Side-chain requirements of a minibinder against a DUF1795 domain-containing protein

The target was a DUF1795 domain-containing protein from a Deltaproteobacteria bacterium: MVALALALLIAFPNTKATLELPDGWKQLERPTLVAAYESPGGALLAVTRTQVPNSDAWRTKKRDTYVAEVARGALASAKGAKETARKLGDANGVPTLDLELRRPDGSIIVLRYLLFRTYALALAIELPKGTDVSRAHAIARSFAPPKPE

The starting design was a minibinder of 90 residues: MSEEFKEDGISGLEFVNTVFAQPKSDPDTLRVFFVFKNDDGTYELRIYTVNAKEFNLFDLKKLKLIEKKNFKTFDEAVKYVWDYIEKENK

Structure prediction before any mutation:
């Protein structure tokens, strides 16, 4: 059993989120990103933070509106892409939105949002044409806040 | 007025926040808002524009600066960003 030997736990101290990243990814320095990494195969991973308006909509009866705005922003930032998958979820009490977008050139973007009350953390993984998307989804699912308590 | 994105002047600044918005009146355009924290504890907002089809999160060379503004607090910078977005969407 060697599954744990294939991944490194990455913590983002100011965000309370962690990520399990396979060996061989290297950190990039990008002054406008919380974090950035590149795989040996040329995939790119970025973490960004967005302060959003008061998240009462997410906590109460406006969740669908908040989710719709996040998805619209994601598509806007990847103009020309088509949404090919969407999943709403929860990670340790924090609502999540997972998206898959496909560009006309064959590249794929895997997105996962952690929708905290007053800000969102976004993980984006850009994959070159022909890349196996299932591994990127596995990495994205590991992007999570700590367990409550 | 319009300046290409350059990393000089932001190297060493603490990155705090990013917002992306698409004006309703111009759906081919993307606005990109960065907030940085200065050494003196104030906050610098930079607003960029780019053709949405040319935006690359990992290579910001296509961004063109359209506004730079300083604020005493993070909350003031965030309010300005969302007010800006609301004005463009009316």
């Amino acid at each position: 059993m060697v599954a744990l030997a294939l991944a490194l736990l990455i913590a983002f101290p100011n965000t309370k989120a962690t990520l399990e990243l396979p060996d061989g990814w290297k950190q990039l320095e990008r002054p406008t990103l919380v974090a950035a990494y590149e795989s040996p195969g040329g995939a790119l991973l970025a973490v960004t933070r967005t302060q959003v308006p008061n998240s009462d909509a997410w906590r109460t009866k406006k969740r669908d509106t908040y989710v719709a705005e996040v998805a619209r922003g994601a598509l806007a930032s990847a103009k020309g892409a088509k949404e090919t998958a969407r999943k709403l979820g929860d990670a340790n009490g924090v609502p999540t939105l997972d998206l898959e977008l496909r560009r006309p050139d064959g590249s794929i973007i895997v997105l996962r949002y952690l929708l905290f009350r007053t800000y969102a953390l976004a993980l984006a993984i850009e994959l070159p044409k022909g890349t196996d998307v299932s591994r990127a989804h596995a990495i994205a699912r590991s992007f999570a806040p700590p367990k409550p308590e | 007025m319009s300046e290409e994105f350059k990393e000089d002047g932001i190297s060493g600044l603490e990155f705090v926040n990013t917002v992306f918005a698409q004006p309703k009146s111009d759906p081919d355009t993307l606005r990109v808002f960065f907030v940085f924290k200065n050494d003196d504890g104030t906050y610098e907002l930079r607003i960029y524009t780019v053709n949405a089809k040319e935006f690359n999160l990992f290579d910001l060379k296509k961004l063109k600066l359209i506004e730079k503004k300083n604020f005493k607090t993070f909350d003031e910078a965030v309010k300005y960003v969302w007010d800006y977005i609301e004005k463009e969407n009316k």

The site centred on a target strand, where Arg49 and Thr50 formed hydrogen bonds with the backbone of binder Thr18. Binder aromatic and aliphatic residues covered target Pro31 to Val34 and Leu44 to Ala46, the binder's second helix met target Gln51 and Pro53, and several other binder residues rested against target Ala76, Ser77 and Lys79. All complexes described here were computational models, and the outcomes drawn from them were predictions rather than measurements. Each mutant was built from and compared with the best design so far, termed the template.

Mutant 1 combined Glu7Val, Asn17Trp and Pro27Trp. Binder Glu7 had rested on target Pro31, Asn17 had contacted target Thr50 and Gln51 and hydrogen-bonded to the latter's backbone, and Pro27 had grazed target Lys79. The set was predicted to be very harmful. No reliable binding mode emerged, possibly because tryptophan was too bulky at position 17, beside the paired strands, although any of the edits could have contributed.

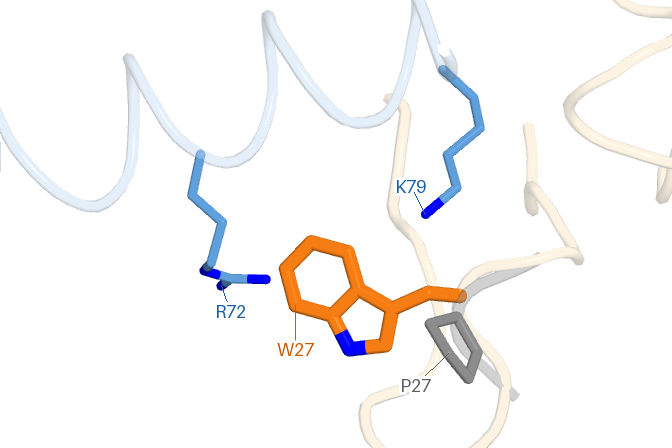
Pro27Trp laid onto the template's pose near target Arg72 and Lys79, with the old side chain gray, the new one orange and target residues blue. These views use one predicted model apiece and draw its polar contacts as dashes; the text counts only contacts that most of the models share.

Mutant 2 carried Thr29Val in the binder's second strand and Glu67Asp in its fourth, where neither original residue had made a lasting target contact. These edits were predicted to be helpful, and the mutant became the template. The new residues did not engage the target either, so contacts did not explain the gain. Valine's preference for strands may have supported the fold.

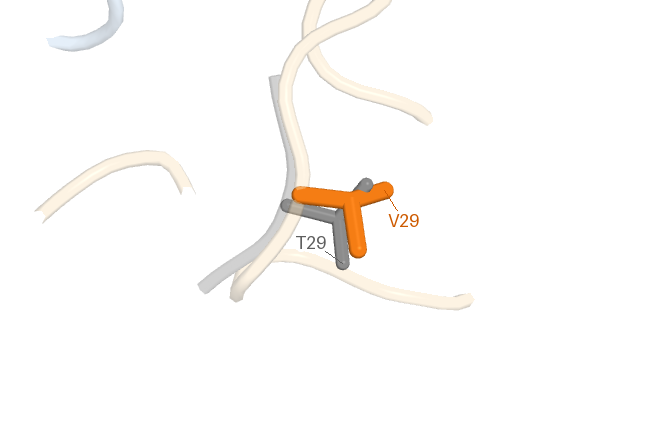
Thr29Val, with no target residue near enough to be drawn.

Mutant 3 introduced Phe34Ser, Phe55Tyr and Leu60Lys. Binder Phe34, in the second strand, and Leu60, in a loop, had both lain against target Thr32, while Phe55 had covered target Ser77. The prediction was strongly harmful, and the binder could no longer be placed with confidence. Making three hydrophobic side chains more polar at once probably eroded the binding surface or the fold beneath it.

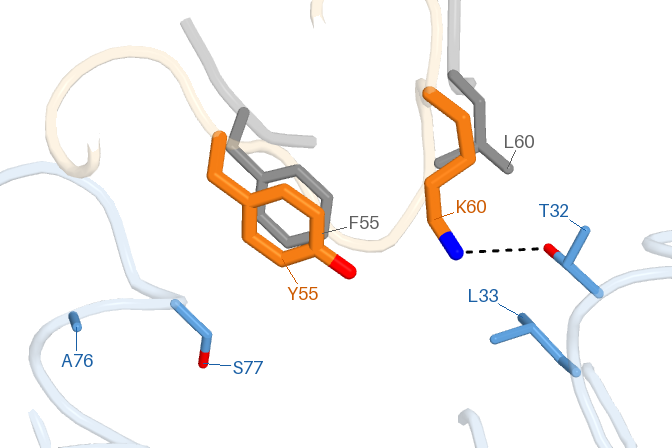
Phe55Tyr and Leu60Lys with target Thr32, Leu33, Ala76 and Ser77.

Mutant 4 comprised Phe15Ile, Val32Phe and Ala52Gly. Binder Phe15, in the first strand, had spanned target Thr32, Leu33 and Val34; binder Val32 had lacked a steady target partner, and Ala52 had brushed target Ala76 and Lys79. Together the edits were predicted to be harmful. Ile15 kept only Thr32, which binder Phe36 lost, although binder Phe20 gained target Gly73 and Ala74 and the Gln22 backbone bonded to target Arg72. Added bulk at binder position 32 or a looser loop at 52 may have rearranged the packing.

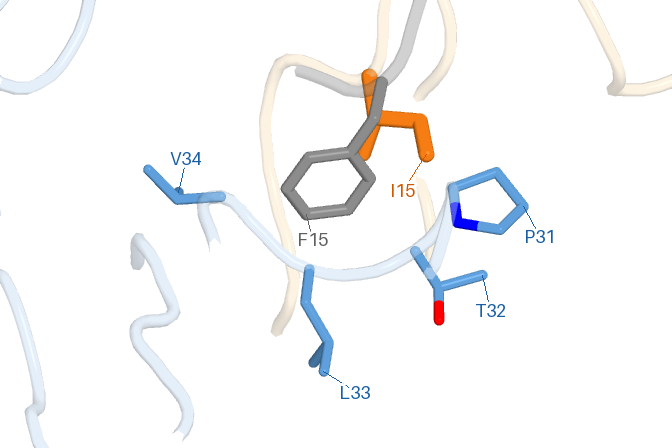
Phe15Ile with target Pro31, Thr32, Leu33 and Val34.

Mutant 5 contained Asp28Ser, Leu30Lys and Phe34Ile. Binder Asp28 had made no persistent target contact, whereas Leu30 had sat against target Ala76 and Ser77, and Phe34 against target Thr32. This combination was predicted to be severely harmful and yielded no dependable complex. A charge facing the small residues of the target helix was a plausible cause, as was removal of the Phe34 ring, also missing in mutant 3.

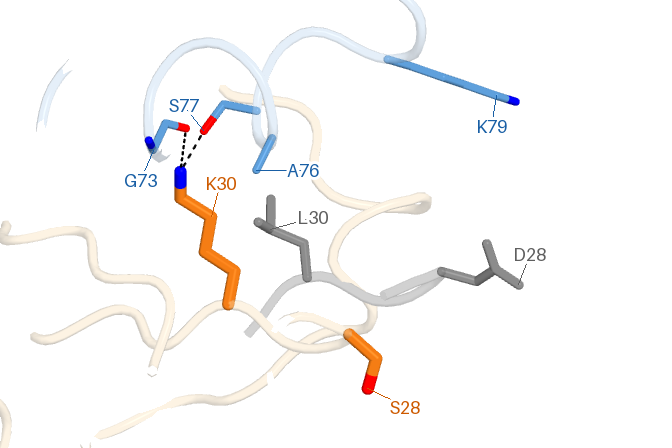
Leu30Lys and Asp28Ser with target Gly73, Ala76, Ser77 and Lys79.

Mutant 6 joined Met1Leu, Phe15Ile and Leu57Ile. Binder Met1 had not engaged the target, Phe15 had covered target Thr32 to Val34, and loop residue Leu57 had touched target Leu33. Modelling predicted a helpful effect, and all three edits entered the template. Both isoleucines kept their predecessors' contacts. Binder Glu14 gained a hydrogen bond to target Asn14, while binder Asn17 and Phe58 lost packing against target Thr50 and Glu126, respectively. Isoleucine thus appeared to suit strand position 15, suggesting that mutant 4 had suffered from its accompanying edits.

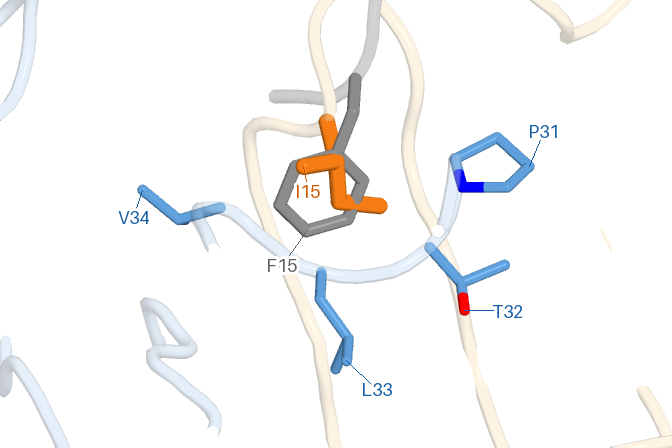
Phe15Ile beside target Pro31, Thr32, Leu33 and Val34.

Mutant 7 paired the loop edits Ala52Lys and Phe55Trp. Binder Ala52 had lightly touched target Ala76 and Lys79, and Phe55 had rested on target Ser77. The pair was predicted to be harmful. Lys52 remained marginal, and Trp55 added a hydrogen bond to the Ser77 backbone, but binder Phe5, Glu7 and Ile15 lost target Thr32, Pro31 and Val34, respectively. Larger loop residues may have levered the binder away from that patch.

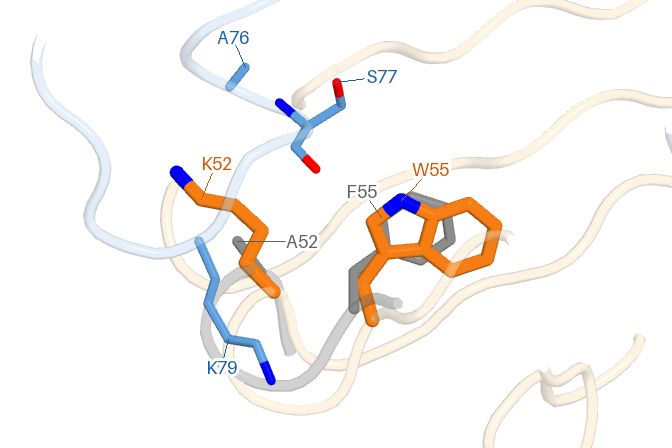
Phe55Trp and Ala52Lys with target Ala76, Ser77 and Lys79.

Mutant 8 altered both binder helices through Phe5Asn, Glu7Asp and Phe74Tyr. The original residues had leaned on target Thr32, Pro31 and Gln51, respectively. A harmful effect was predicted. Tyr74 kept Gln51 and added a hydrogen bond to target Arg49, but Asn5 and Asp7 made no steady target contacts. These shorter polar side chains probably could not cover the target loop, a loss the new bond apparently did not offset.

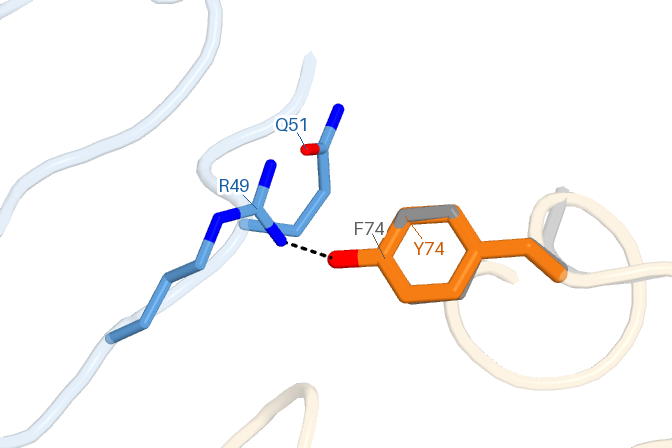
Phe74Tyr with target Arg49 and Gln51.

Mutant 9 carried Val16Gln, Pro27Lys and Leu60Pro. The backbone of binder Val16 had hydrogen-bonded to target Arg49, Pro27 had lacked a stable contact in this template, and Leu60 had met target Thr32. The edits were predicted to be helpful and were carried forward. Gln16 and Pro60 only grazed the former partners, but the Lys27 backbone bonded to target Lys79. Binder Asp75 and Trp82 gained target Asn54 and Trp58, while binder Glu14 and Phe36 lost their hold on target Asn14 and Thr32. Replacing proline frees a backbone amide, which may have enabled the Lys79 bond, though no edit was isolated.

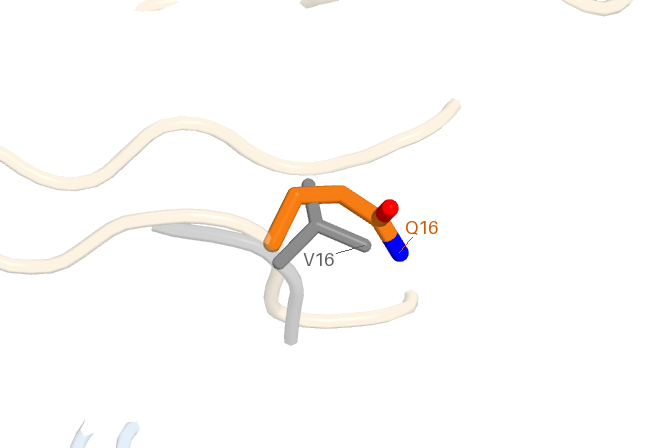
Val16Gln, with no target residue within drawing distance.

Mutant 10 introduced Ile10Glu, Leu30Phe and Ile57Met. Binder Ile10 had contacted target Pro31, Leu30 target Ala76 and Ser77, and Ile57 target Leu33. The changes were predicted to be markedly harmful. The binder shifted: Glu10 left Pro31, Phe30 kept its partners, Met57 moved to target Ser77 and Ala78, and Phe58 reached target Ile109, Ala124 and Ile125. Binder Phe20 and Gln22 lost contacts with the target helix. Losing a hydrophobic contact while adding bulk against that helix probably displaced the interface.

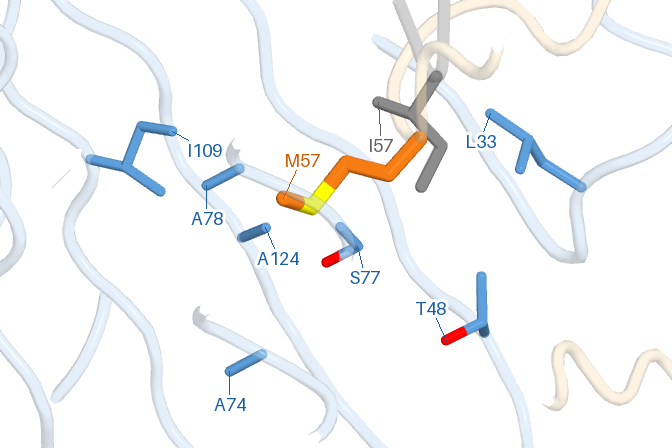
Ile57Met with target Leu33, Thr48, Ala74, Ser77, Ala78, Ile109 and Ala124.

Mutant 11 combined Ile15Gln and Asn89Tyr. Binder Ile15 had covered target Thr32 to Val34, and Asn89, at the end of the second helix, had hydrogen-bonded to target Glu69 and Arg72. Predicted to be highly harmful, the pair left no credible binding mode. Glutamine was presumably too polar for a patch that had accepted phenylalanine and isoleucine, and tyrosine may have been too large to reproduce the asparagine's bonds.

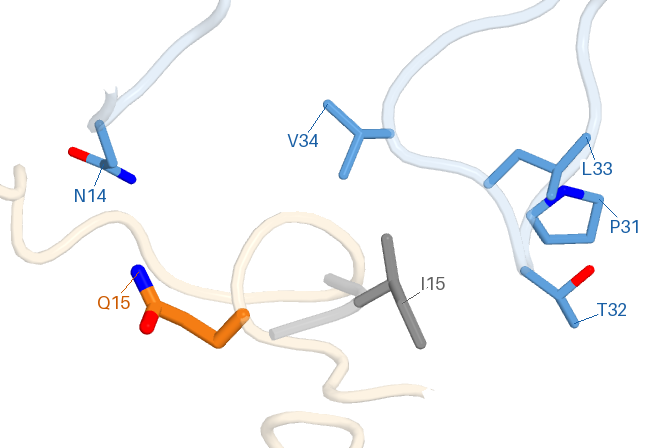
Ile15Gln laid onto the template's pose, with target Asn14 and Pro31 to Val34.

Mutant 12 comprised Asn17Glu, Phe20His and Phe74Tyr. Binder Asn17 had bonded to the backbone of target Gln51, Phe74 had rested on that residue, and Phe20 had lain over target Gly73 and Ser77. The predicted effect was very harmful. Glu17 nevertheless kept the backbone bond and formed a salt bridge with target Arg49, Tyr74 bonded to Arg49 and Gln51, and His20 exchanged packing for a bond to Ser77. Binder Gln22 and Asp75 lost hydrogen bonds to target Arg72 and Asn54. The new polar contacts, which must compete with water, seemed poor substitutes for aromatic packing.

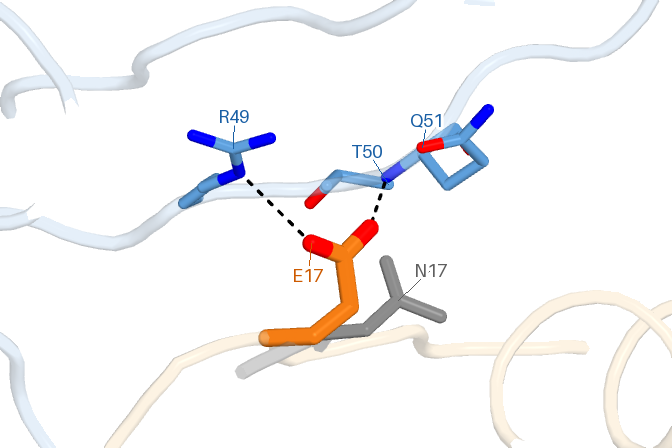
Asn17Glu with target Arg49, Thr50 and Gln51.

Mutant 13 contained Asn17Gln, Phe36Tyr and Phe74Gln. Binder Asn17 and Phe74 had both engaged target Gln51, and Phe36 had skimmed target Pro31 and Thr32. These edits were predicted to be strongly harmful. Gln17 added contacts with Gln51 and Tyr36 bonded to the Pro31 backbone, but Gln74 scarcely reached Gln51. Binder Trp82 and Glu86 lost packing against target Trp58, and Gln22 lost a bond to target Arg72. Removing the ring at position 74 or lengthening residue 17 may have unseated the second helix.

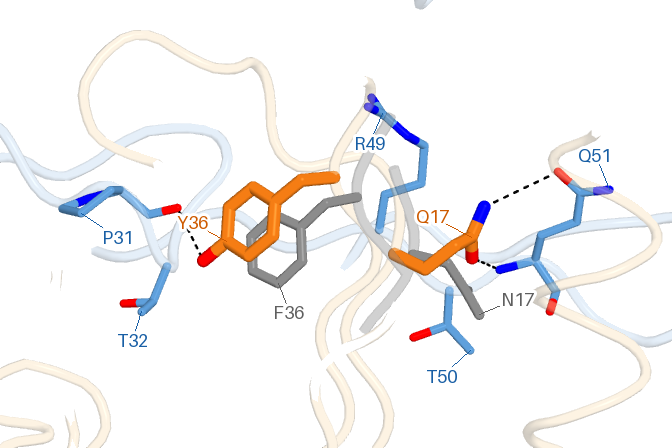
Asn17Gln and Phe36Tyr with target Pro31, Thr32 and Arg49 to Gln51.

Mutant 14 paired Phe36Arg with Lys53Pro. Both binder residues had been peripheral, Phe36 near target Pro31 and Thr32, and Lys53 near target Lys79. The edits were predicted to be severely harmful, leaving the binder's placement uncertain. Such faint contacts did not explain the result; a charge among hydrophobic neighbours or a proline constraining the loop might have disturbed the binder's own structure.

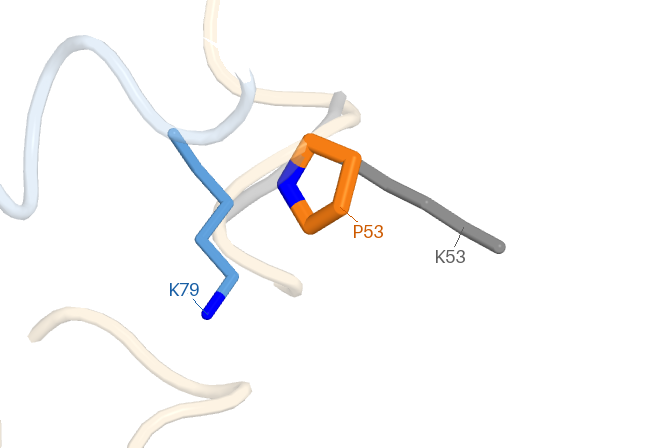
Lys53Pro laid onto the template's pose, with target Lys79.

Mutant 15 carried Gln16Asp, Thr18Gln and Asp75Tyr. Binder Gln16 had grazed target Arg49, Thr18 had touched target Thr48 and made backbone bonds to Arg49 and Thr50, and Asp75 had bonded to target Asn54. Modelling predicted a very harmful effect and gave no trustworthy complex. Aspartate's low strand propensity and the loss of the compact, branched threonine may have disrupted strand pairing, while tyrosine may have fitted poorly beside Asn54.

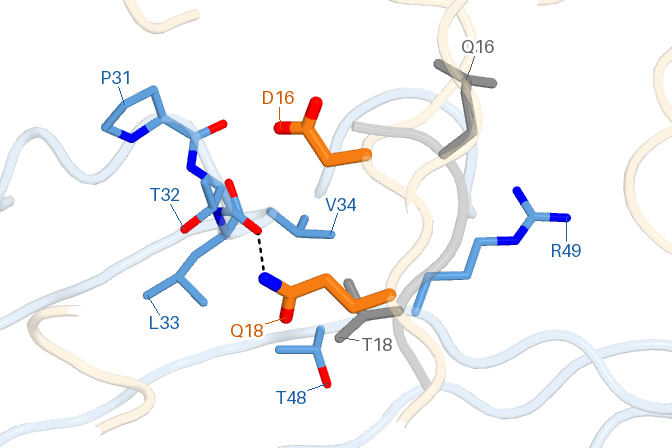
Thr18Gln and Gln16Asp with target Pro31 to Val34, Thr48 and Arg49.

Mutant 16 introduced Phe58Gly and Glu86Lys. Binder Phe58 had nestled against target Leu33, Leu44, Leu45 and Ala46, its backbone bonded to target Arg30. Glu86 had touched target Trp58 and formed a salt bridge with target Lys62. The pair was predicted to be highly harmful, and no well-defined binding mode remained. Glycine removed a large hydrophobic side chain and lysine reversed a complementary charge, either of which might have sufficed.

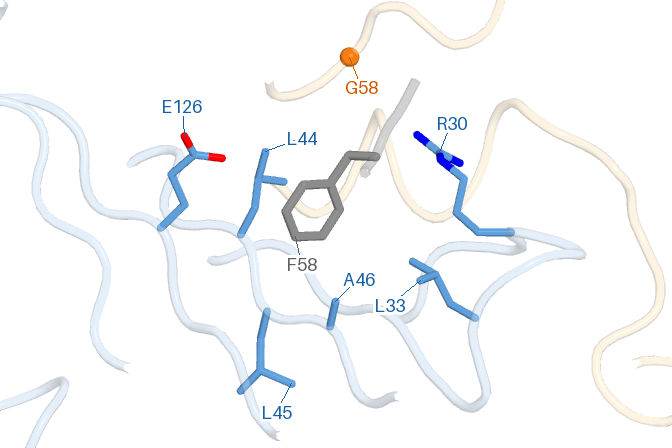
Phe58Gly laid onto the template's pose, with target Arg30, Leu33, Leu44 to Ala46 and Glu126.

The best design overall was mutant 9: LSEEFKEDGISGLEIQNTVFAQPKSDKDVLRVFFVFKNDDGTYELRIYTVNAKEFNIFDPKKLKLIDKKNFKTFDEAVKYVWDYIEKENK

It had accumulated Met1Leu, Phe15Ile, Val16Gln, Pro27Lys, Thr29Val, Leu57Ile, Leu60Pro and Glu67Asp. Relative to the starting design, these edits were together predicted to be very helpful, and the interface was modelled with confidence.

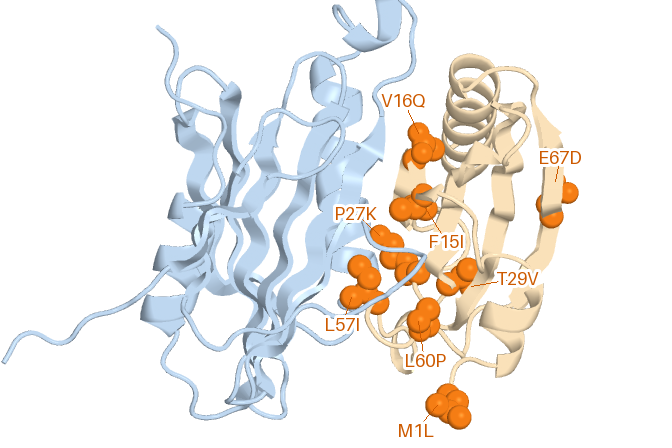
The final complex, with the target pale blue, the binder pale orange and side chains differing from the start as orange spheres.

Because edits always came in groups, the preferences of single positions remained inferences. The predictions favored a binder strand paired with target Arg49 to Gln51, with compact Asn17 and Thr18, and hydrophobic cover around it. On target Pro31 to Val34, that cover came from binder Phe5, Ile10, Ile15, Phe34 and Ile57, with the Phe58 ring extending to target Leu44 to Ala46. Against the small residues of the target helix, they favored binder Phe20, Leu30 and Phe55, with the Lys27 backbone and acidic Asp28 meeting target Lys79 nearby. Along the binder's second helix, they favored aromatic Phe74 and Trp82 at target Gln51, together with matched polar partners: Asp75 for target Asn54, Glu86 for target Lys62, and Asn89 for target Glu69 and Arg72. They disfavored mutants that put charged or polar residues at the main hydrophobic contacts, enlarged binder positions 17, 30 or 55, or replaced binder Phe36 or Ala52, and they did not reward extra hydrogen bonds alone when established packing was lost.